# Binding a Strand Edge on Uracil-DNA Glycosylase

How does a small protein hold on to a surface that mixes exposed backbone, aromatic rings and charges of both signs? Its nonpolar groups need a close fit, and any polar group that gives up water needs a new partner.

Our target is uracil-DNA glycosylase from Bacillota: MNQDFSPVIWPEEKVPEQATNCQKCELHCQRSRIIWGEGNPKAPILVLLDNPGAREDKSGIEFVCGTRQTLQRAVFETGLQMKDLYVTYVLKCRPLRRYDKETARSACLEYLVEQIDRQKPMFVFCLGNIAAQWFFGEKDAEVKNLRGAWHSVRGYTTTTTYHPLAVRRRPNLYSTFLCDWKMLAERYFKEIH

Our first working design is a 63-residue minibinder: MDEEDLKNLRKYVKKKGKNYEGYVALKDGKVVAILVTKKPVTLTEFIAFAKKNFGDDIEIVKL

Predicted complex (target, then binder):
Amino acid sequence: MNQDFSPVIWPEEKVPEQATNCQKCELHCQRSRIIWGEGNPKAPILVLLDNPGAREDKSGIEFVCGTRQTLQRAVFETGLQMKDLYVTYVLKCRPLRRYDKETARSACLEYLVEQIDRQKPMFVFCLGNIAAQWFFGEKDAEVKNLRGAWHSVRGYTTTTTYHPLAVRRRPNLYSTFLCDWKMLAERYFKEIH
Amino acid sequence: MDEEDLKNLRKYVKKKGKNYEGYVALKDGKVVAILVTKKPVTLTEFIAFAKKNFGDDIEIVKL
């Protein structure tokens, strides 16, 4: 009997008080709100995206957006659970227009370092070229070249796959996306047993 | 070893330029870890990483 996948809203972590009015980069003038992360802040797996999208930037979202549906489907199909994952961003604010990317990354990366130090994840999983470039510190990093294997990045055991938006736009990427999630899940399950 | 994966990795290292080298760790013939880094290369940390994560029976191969 097939069980239908049903996406759910994951709880957002509260923005820490020292960051609630952040003005460290120009994105404070563009964002609707600061988005810290979702899922389990103590999870063994950190899932890293580049920045929030339009739906994440809005309050009171009543449904799981398509990008999160794609992410959560892979989580479901691999046997991972929300408690195993923390989803966050390099940039905590959605860009609406042009901005100085290097200044924003440098300023906001401090928050990511603090989050990782608190979480102490077993694995970091970068979704998309931009998240991979920023976390690896390599401006020409590409998922197609780095996926399917492990890397030591900033002292963390790290891998990468395509951004869920890219998978939605090109559905033929889903099998590769799922394969990369399976590699992570199999490694994680081996480590906790 | 997946020949297409290695082909893509070698292209990636070549695109990085002459100052970069690439290495992989193999477990049972599969690429399990990758290092692409600037010269000069010291493999001590990469080998320790690969052995810690995949055991002592890994093979290091230059790309």
């Amino acid at each position: 009997m097939n069980q239908d996948f049903s996406p759910v809203i994951w709880p957002e972590e509260k923005v820490p008080e020292q960051a609630t009015n952040c003005q460290k980069c120009e994105l404070h003038c563009q964002r609707s709100r600061i988005i810290w992360g979702e899922g389990n802040p103590k999870a063994p797996i950190l899932v890293l995206l580049d920045n929030p999208g339009a739906r994440e930037d809005k309050s009171g979202i009543e449904f799981v957006c398509g990008t999160r549906q794609t992410l959560q489907r892979a989580v479901f199909e691999t046997g991972l659970q929300m408690k195993d994952l923390y989803v966050t961003y390099v940039l905590k604010c959605r860009p609406l227009r042009r901005y100085d990317k290097e200044t924003a990354r440098s300023a906001c990366l401090e928050y990511l370092v603090e989050q990782i130090d608190r979480q102490k994840p077993m694995f970091v999983f970068c979704l998309g070229n931009i998240a991979a470039q920023w976390f690896f510190g390599e401006k020409d990093a590409e998922v197609k070249n780095l996926r399917g294997a492990w890397h030591s990045v900033r002292g963390y055991t790290t891998t990468t796959t395509y951004h869920p938006l890219a998978v939605r736009r090109r559905p033929n990427l889903y099998s590769t996306f799922l394969c990369d999630w399976k590699m992570l899940a199999e490694r994680y399950f081996k480590e906790i047993h | 070893m997946d020949e297409e994966d290695l082909k893509n990795l070698r292209k990636y290292v070549k695109k990085k330029g002459k100052n970069y080298e690439g290495y992989v760790a193999l477990k049972d013939g599969k690429v399990v870890a990758i290092l692409v880094t600037k010269k000069p290369v010291t493999l001590t940390e990469f080998i320790a990483f690969a052995k810690k994560n995949f055991g002592d029976d890994i093979e290091i191969v230059k790309l």

All structures and effects here come from computation, with none measured by experiment. Every substitution is made in the binder, and each design is compared with the working design, which changes only when outperformed.

## The first helix and the second strand

What happens with serine in place of Asn8 and lysine in place of Tyr12, both in the first helix? The result is a large predicted loss. Tyr12 originally rests against target Asn145 and Leu146, while Asn8 only grazes Asn145. The variant has no reliable modelled placement, so blaming the missing ring is an inference.

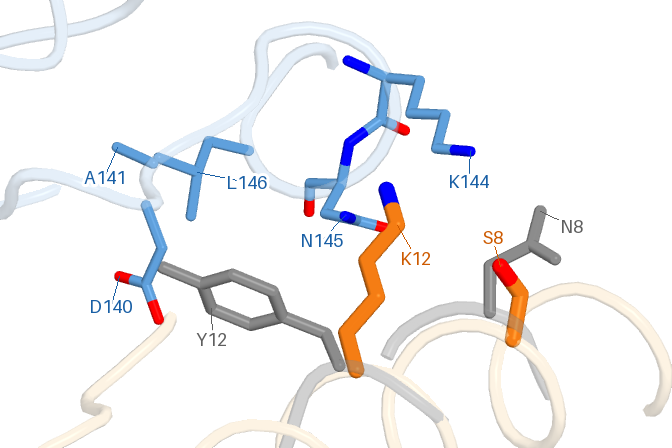
Lysine in place of Tyr12 and serine in place of Asn8, overlaid on the earlier pose near target Asn145, with old side chains gray, new ones orange and target residues blue. Throughout, dashed lines are the polar contacts of just the one model drawn; a bond that most other predictions lack is treated as absent in the text.

How about arginine in place of Ala33, threonine in place of Ile34, and methionines in place of Phe49 and Phe54? This design scores far below the working design. In the second strand, Ile34 covers target Ala149 and His151, while both phenylalanines, in the second helix, meet target Trp150. Trading these shapes for polar or flexible ones may explain why no convincing complex emerges.

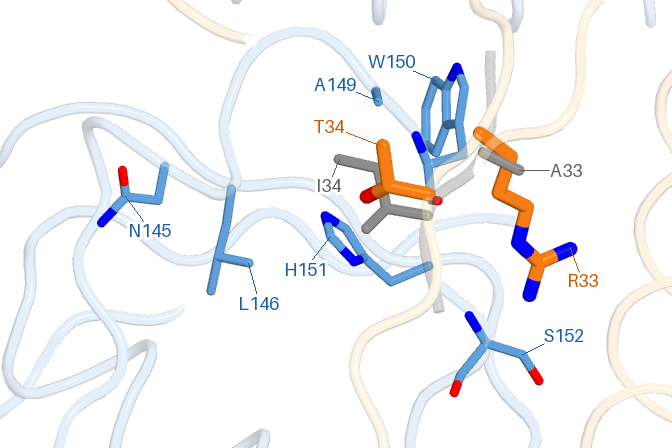
Threonine in place of Ile34 and arginine in place of Ala33, overlaid near target Ala149 and Trp150.

Can the strand take tryptophans in place of Val32 and Ile34? The pair is predicted to be very damaging. Both original residues form backbone hydrogen bonds with target Trp150, as neighbouring strands do in a sheet. Bulky rings may obstruct that pairing, though the variant's position is uncertain.

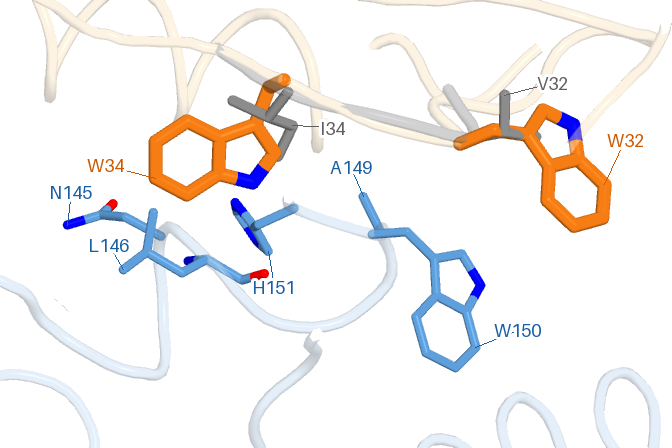
Tryptophans in place of Val32 and Ile34, overlaid near target Trp150 and His151.

What of phenylalanine in place of Tyr12 with arginine in place of Lys16? The modelled interaction gets much weaker. Lys16 ordinarily forms salt bridges with target Glu138 and Asp140. Both ring and charge survive these substitutions, so the old contacts do not readily explain the lack of a dependable complex.

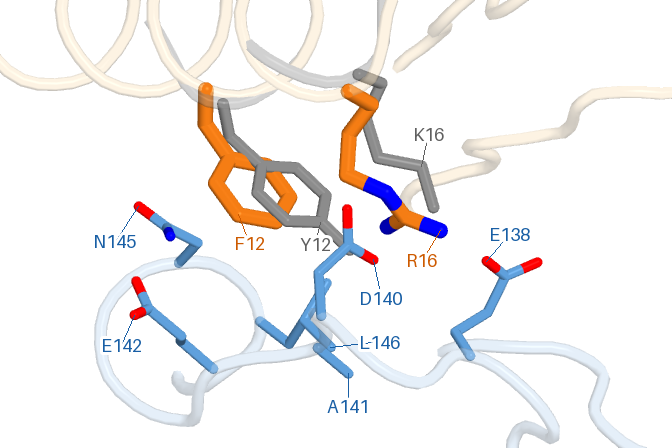
Phenylalanine in place of Tyr12 and arginine in place of Lys16, overlaid near target Glu138 and Asn145.

## The helices flanking the strand

What does tryptophan in place of Phe49 do alone? It badly underperforms in silico. Phe49 lies against target Trp150, His151, Ser152 and Thr157. The variant cannot be placed with confidence, suggesting that the larger ring is poorly accommodated among its present neighbours.

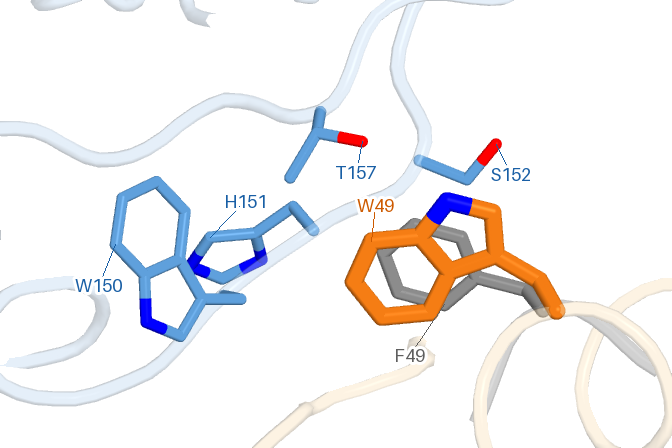
Tryptophan in place of Phe49, overlaid near target Trp150 and Thr157.

And histidine in place of Asp5, in the first helix? This brings a large predicted gain and becomes the working design. Asp5 has no lasting target contact, whereas histidine brushes target Asn145, Arg147 and Gly148. Elsewhere, binder Tyr20 gains a hydrogen bond to target Glu138. Histidine's light contacts hardly explain the gain, which may reflect a subtle reseating of the binder.

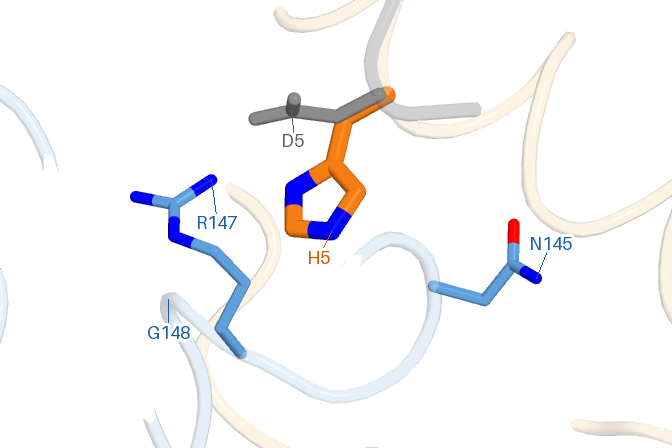
Histidine in place of Asp5, beside target Asn145, Arg147 and Gly148.

What follows from valine in place of Glu21, alanine in place of Ile34, tyrosine in place of Leu35 and glutamate in place of Thr44? The design scores far below its parent. Alanine keeps the backbone pairing but loses the packing on target Ala149 and His151, and binder Tyr20 loses its hydrogen bond. The other substituted positions stay clear of the target, making position 34 the leading suspect.

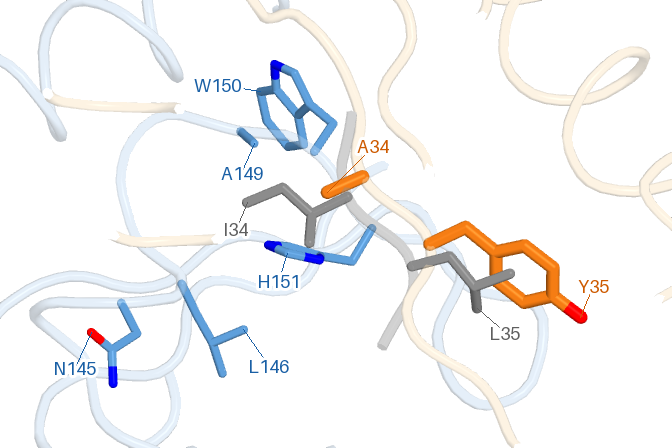
Alanine in place of Ile34 and tyrosine in place of Leu35, with target Ala149 and His151.

How do phenylalanines in place of His5 and Tyr12 fare alongside leucine in place of Val36 and arginine in place of Asn53? Together they give a large predicted loss. Asn53, in the second helix, hydrogen-bonds to target Arg187, so arginine there could meet repulsion. With several substitutions and no trustworthy structure, that remains conjecture.

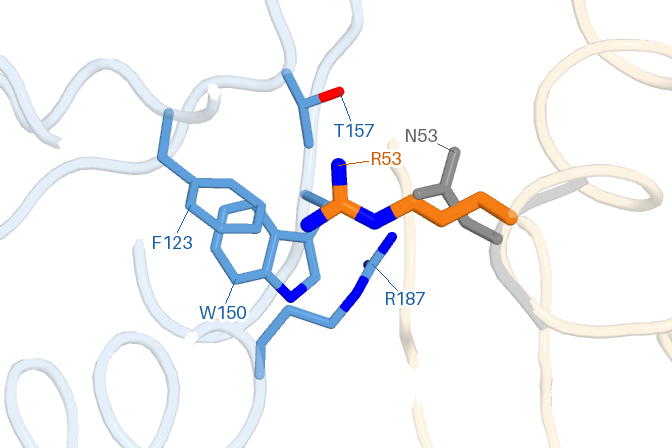
Arginine in place of Asn53, overlaid near target Thr157 and Arg187.

What about tryptophan in place of Ala33 and glutamine in place of Asn53? The modelled interaction weakens sharply, leaving no settled arrangement. Ala33 only skims target Ala149 and Trp150. A large ring might disturb the strand, or the longer amide might miss target Arg187.

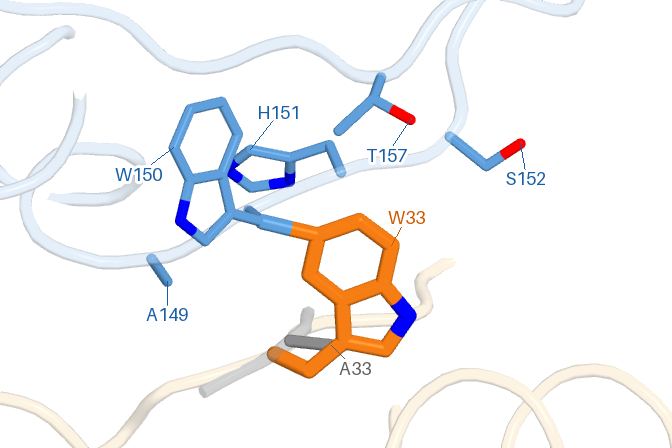
Tryptophan in place of Ala33, with target Ala149 and Trp150.

Where do we end up with glycines in place of Asn8 and Tyr20, phenylalanine in place of Leu9 and valine in place of Phe49? This design underperforms heavily in silico. The binder shifts to another surface, with Phe9 against target Phe63 and Val49 against target Phe76 and Glu77. Losing Tyr20's hydrogen bond and Phe49's ring plausibly undermines the original site.

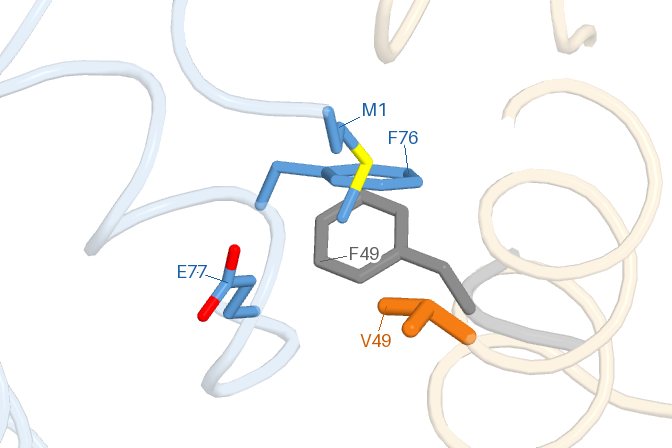
Valine in place of Phe49 near target Phe76 and Glu77, with the old binder overlaid on the new pose.

## Around target Thr157

What if tryptophan in place of Phe49 comes with glutamate in place of Asn53? The pair is predicted to be advantageous, and both are carried forward. Trp49 keeps the old packing and adds a hydrogen bond to target Thr157. Glu53 also bonds to Thr157 and forms a salt bridge with target Arg187. Given tryptophan's earlier loss, its value apparently depends on context, whether binder Glu53, His5 or both.

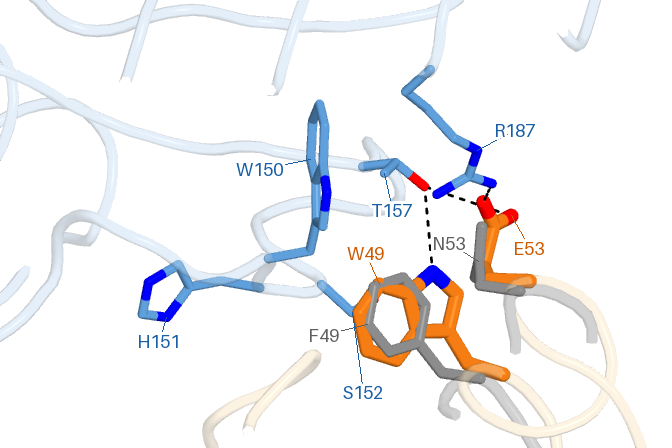
Tryptophan in place of Phe49 and glutamate in place of Asn53, beside target Thr157 and Arg187.

How does the new working design respond to tyrosine in place of His5 and arginine in place of Glu53? It suffers a large predicted loss. The charge reversal removes target Arg187's acidic partner, a plausible cause, but no reliable complex is available and tyrosine may contribute.

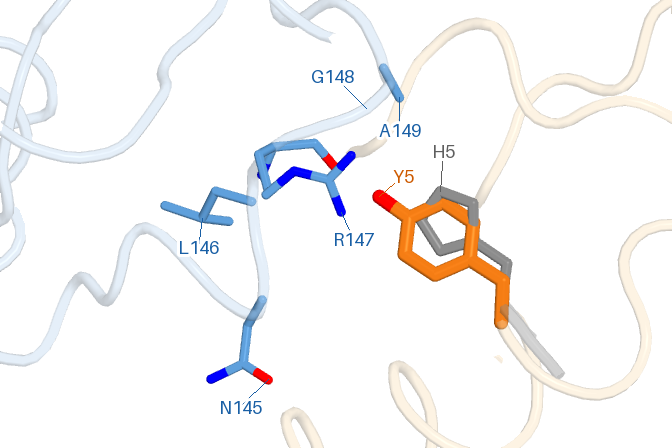
Tyrosine in place of His5, overlaid near target Arg147 and Gly148.

What comes of glutamate in place of Lys11 and phenylalanine in place of Trp49? The result scores below the working design. Phenylalanine preserves the packing but cannot hydrogen-bond to target Thr157, and binder Glu53 loses some contact too. Position 11 makes no lasting target contact, yet a salt bridge from binder Lys15 to target Glu142 also disappears, so either substitution could matter.

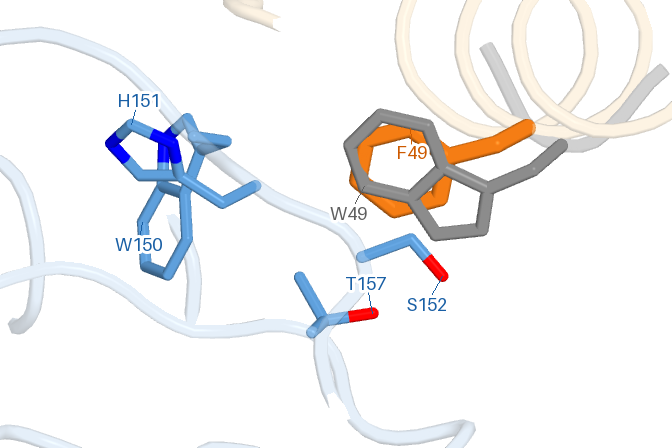
Phenylalanine in place of Trp49, beside target Trp150 and Thr157.

And shorter side chains, with alanine in place of Ile34 and aspartate in place of Glu53? These are predicted to be severely damaging. Alanine offers less surface to target Ala149 and His151, while aspartate keeps the charge with less reach toward target Arg187. Either could explain why the binder finds no definite position.

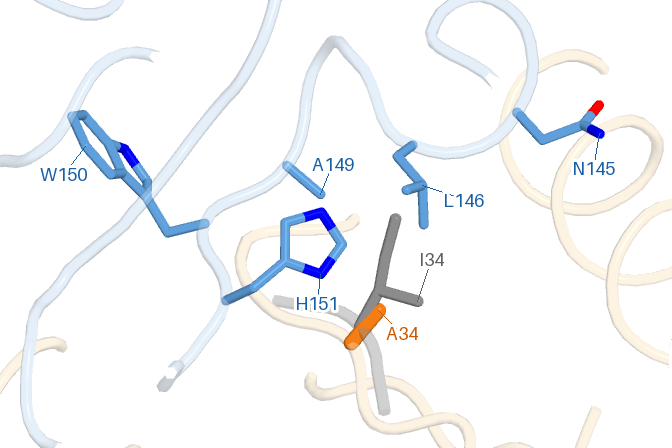
Alanine in place of Ile34, with target Ala149 and His151.

What happens when alanine in place of Ile34 accompanies phenylalanine in place of Trp49? The modelled interaction gets far weaker. Backbone pairing persists, but position 34's packing and position 49's hydrogen bond are gone. The loss is larger than when Phe49 comes with Glu11, again suggesting that isoleucine's side chain matters.

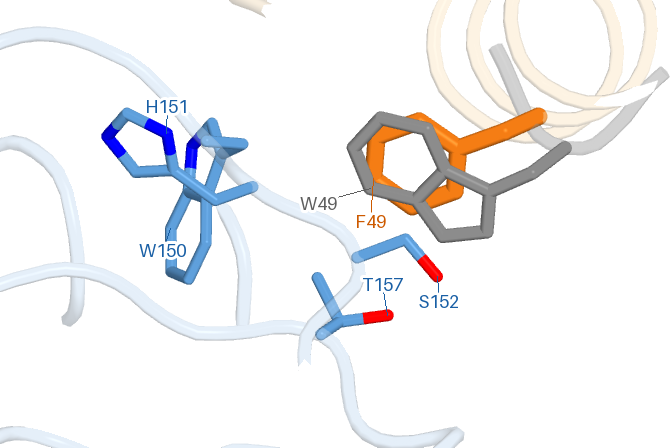
Phenylalanine in place of Trp49, with target His151, Ser152 and Thr157.

## The second helix and target Arg187

What should we expect from isoleucine in place of Val36, lysine in place of Thr37, asparagine in place of Thr42 and tryptophan in place of Glu53? This design outperforms the working design in silico and replaces it. Trp53 gives up the salt bridge but lies against target Phe123, Thr157 and Glu191, retaining a hydrogen bond to Thr157 and a backbone hydrogen bond to target Arg187. Lys37 merely grazes target Ser152, and the other two make no persistent contact. Broader packing at position 53 is the likeliest explanation, though it is not tested alone.

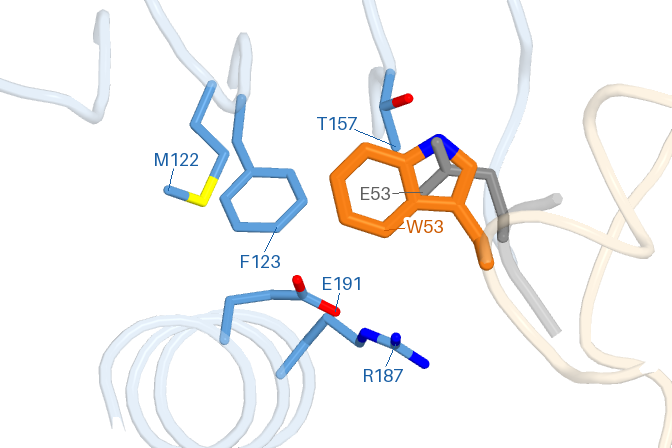
Tryptophan in place of Glu53, beside target Phe123, Thr157, Arg187 and Glu191.

How does arginine in place of the neighbouring Phe54 fare? It brings a large predicted loss. Phe54 leans on target Trp150, and this substitution alone leaves no credible complex. A flexible, charged chain seems a poor stand-in for that nonpolar ring.

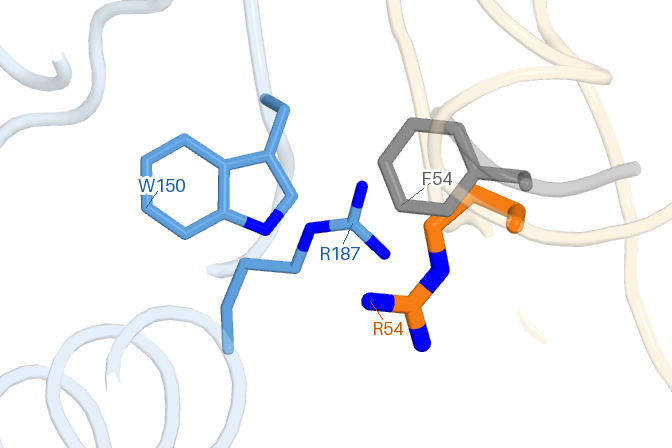
Arginine in place of Phe54, with target Trp150 and Arg187.

What about asparagine in place of Leu9, threonine in place of Ile34, leucine in place of Trp49 and phenylalanine in place of Trp53? This scores far below the working design. Both side chains facing target Thr157 shrink and lose their hydrogen-bond donors, while positions 9 and 34 turn polar. The binder's placement is unresolved, and the effects cannot be separated.

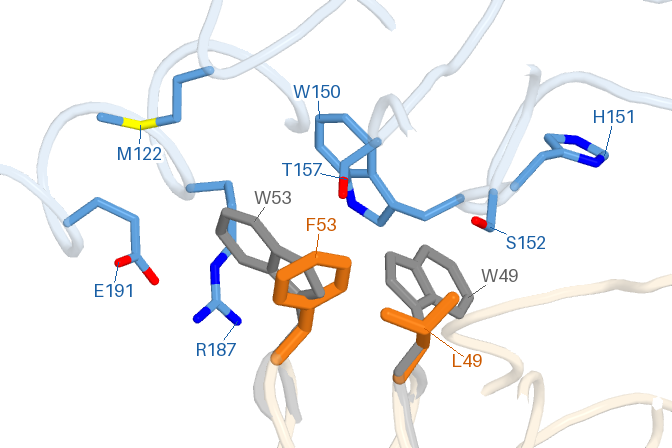
Phenylalanine in place of Trp53 and leucine in place of Trp49, overlaid near target Trp150 and Thr157.

## The whole interface

The best design carries His5, Ile36, Lys37, Asn42, Trp49 and Trp53, and scores far above the start: MDEEHLKNLRKYVKKKGKNYEGYVALKDGKVVAILIKKKPVNLTEFIAWAKKWFGDDIEIVKL

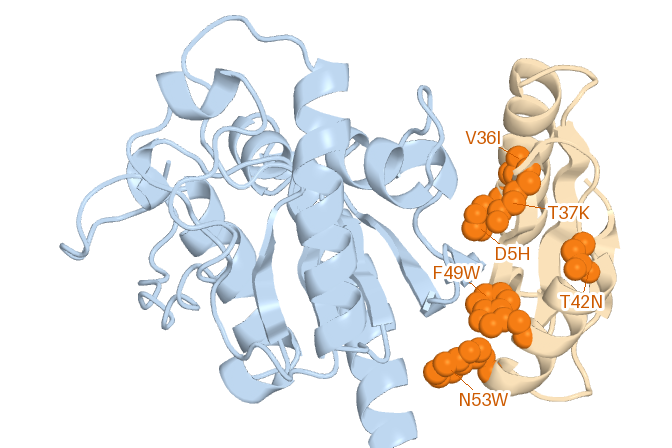
The final complex, with the target pale blue, the binder pale orange and side chains that differ from the start as orange spheres.

So what does this target want? The predictions favor a strand that pairs with target Trp150 through binder positions 32 and 34, with a medium-sized, nonpolar isoleucine at 34. Beside it they favor aromatic rings: Phe54 against target Trp150, and tryptophans at 49 and 53 that both pack and hydrogen-bond. Trp49 is favored only in suitable company, and glutamate is an alternative at 53.

Along the rim, the favored design sets Tyr12 against target Asn145, offers Lys16 and Tyr20 to target Glu138, and has histidine rather than aspartate at position 5. The predictions argue against arginine at 54. Less directly, since these come with other substitutions, they also discourage arginine at 53, bulk at 33, and small, polar or oversized side chains at 34.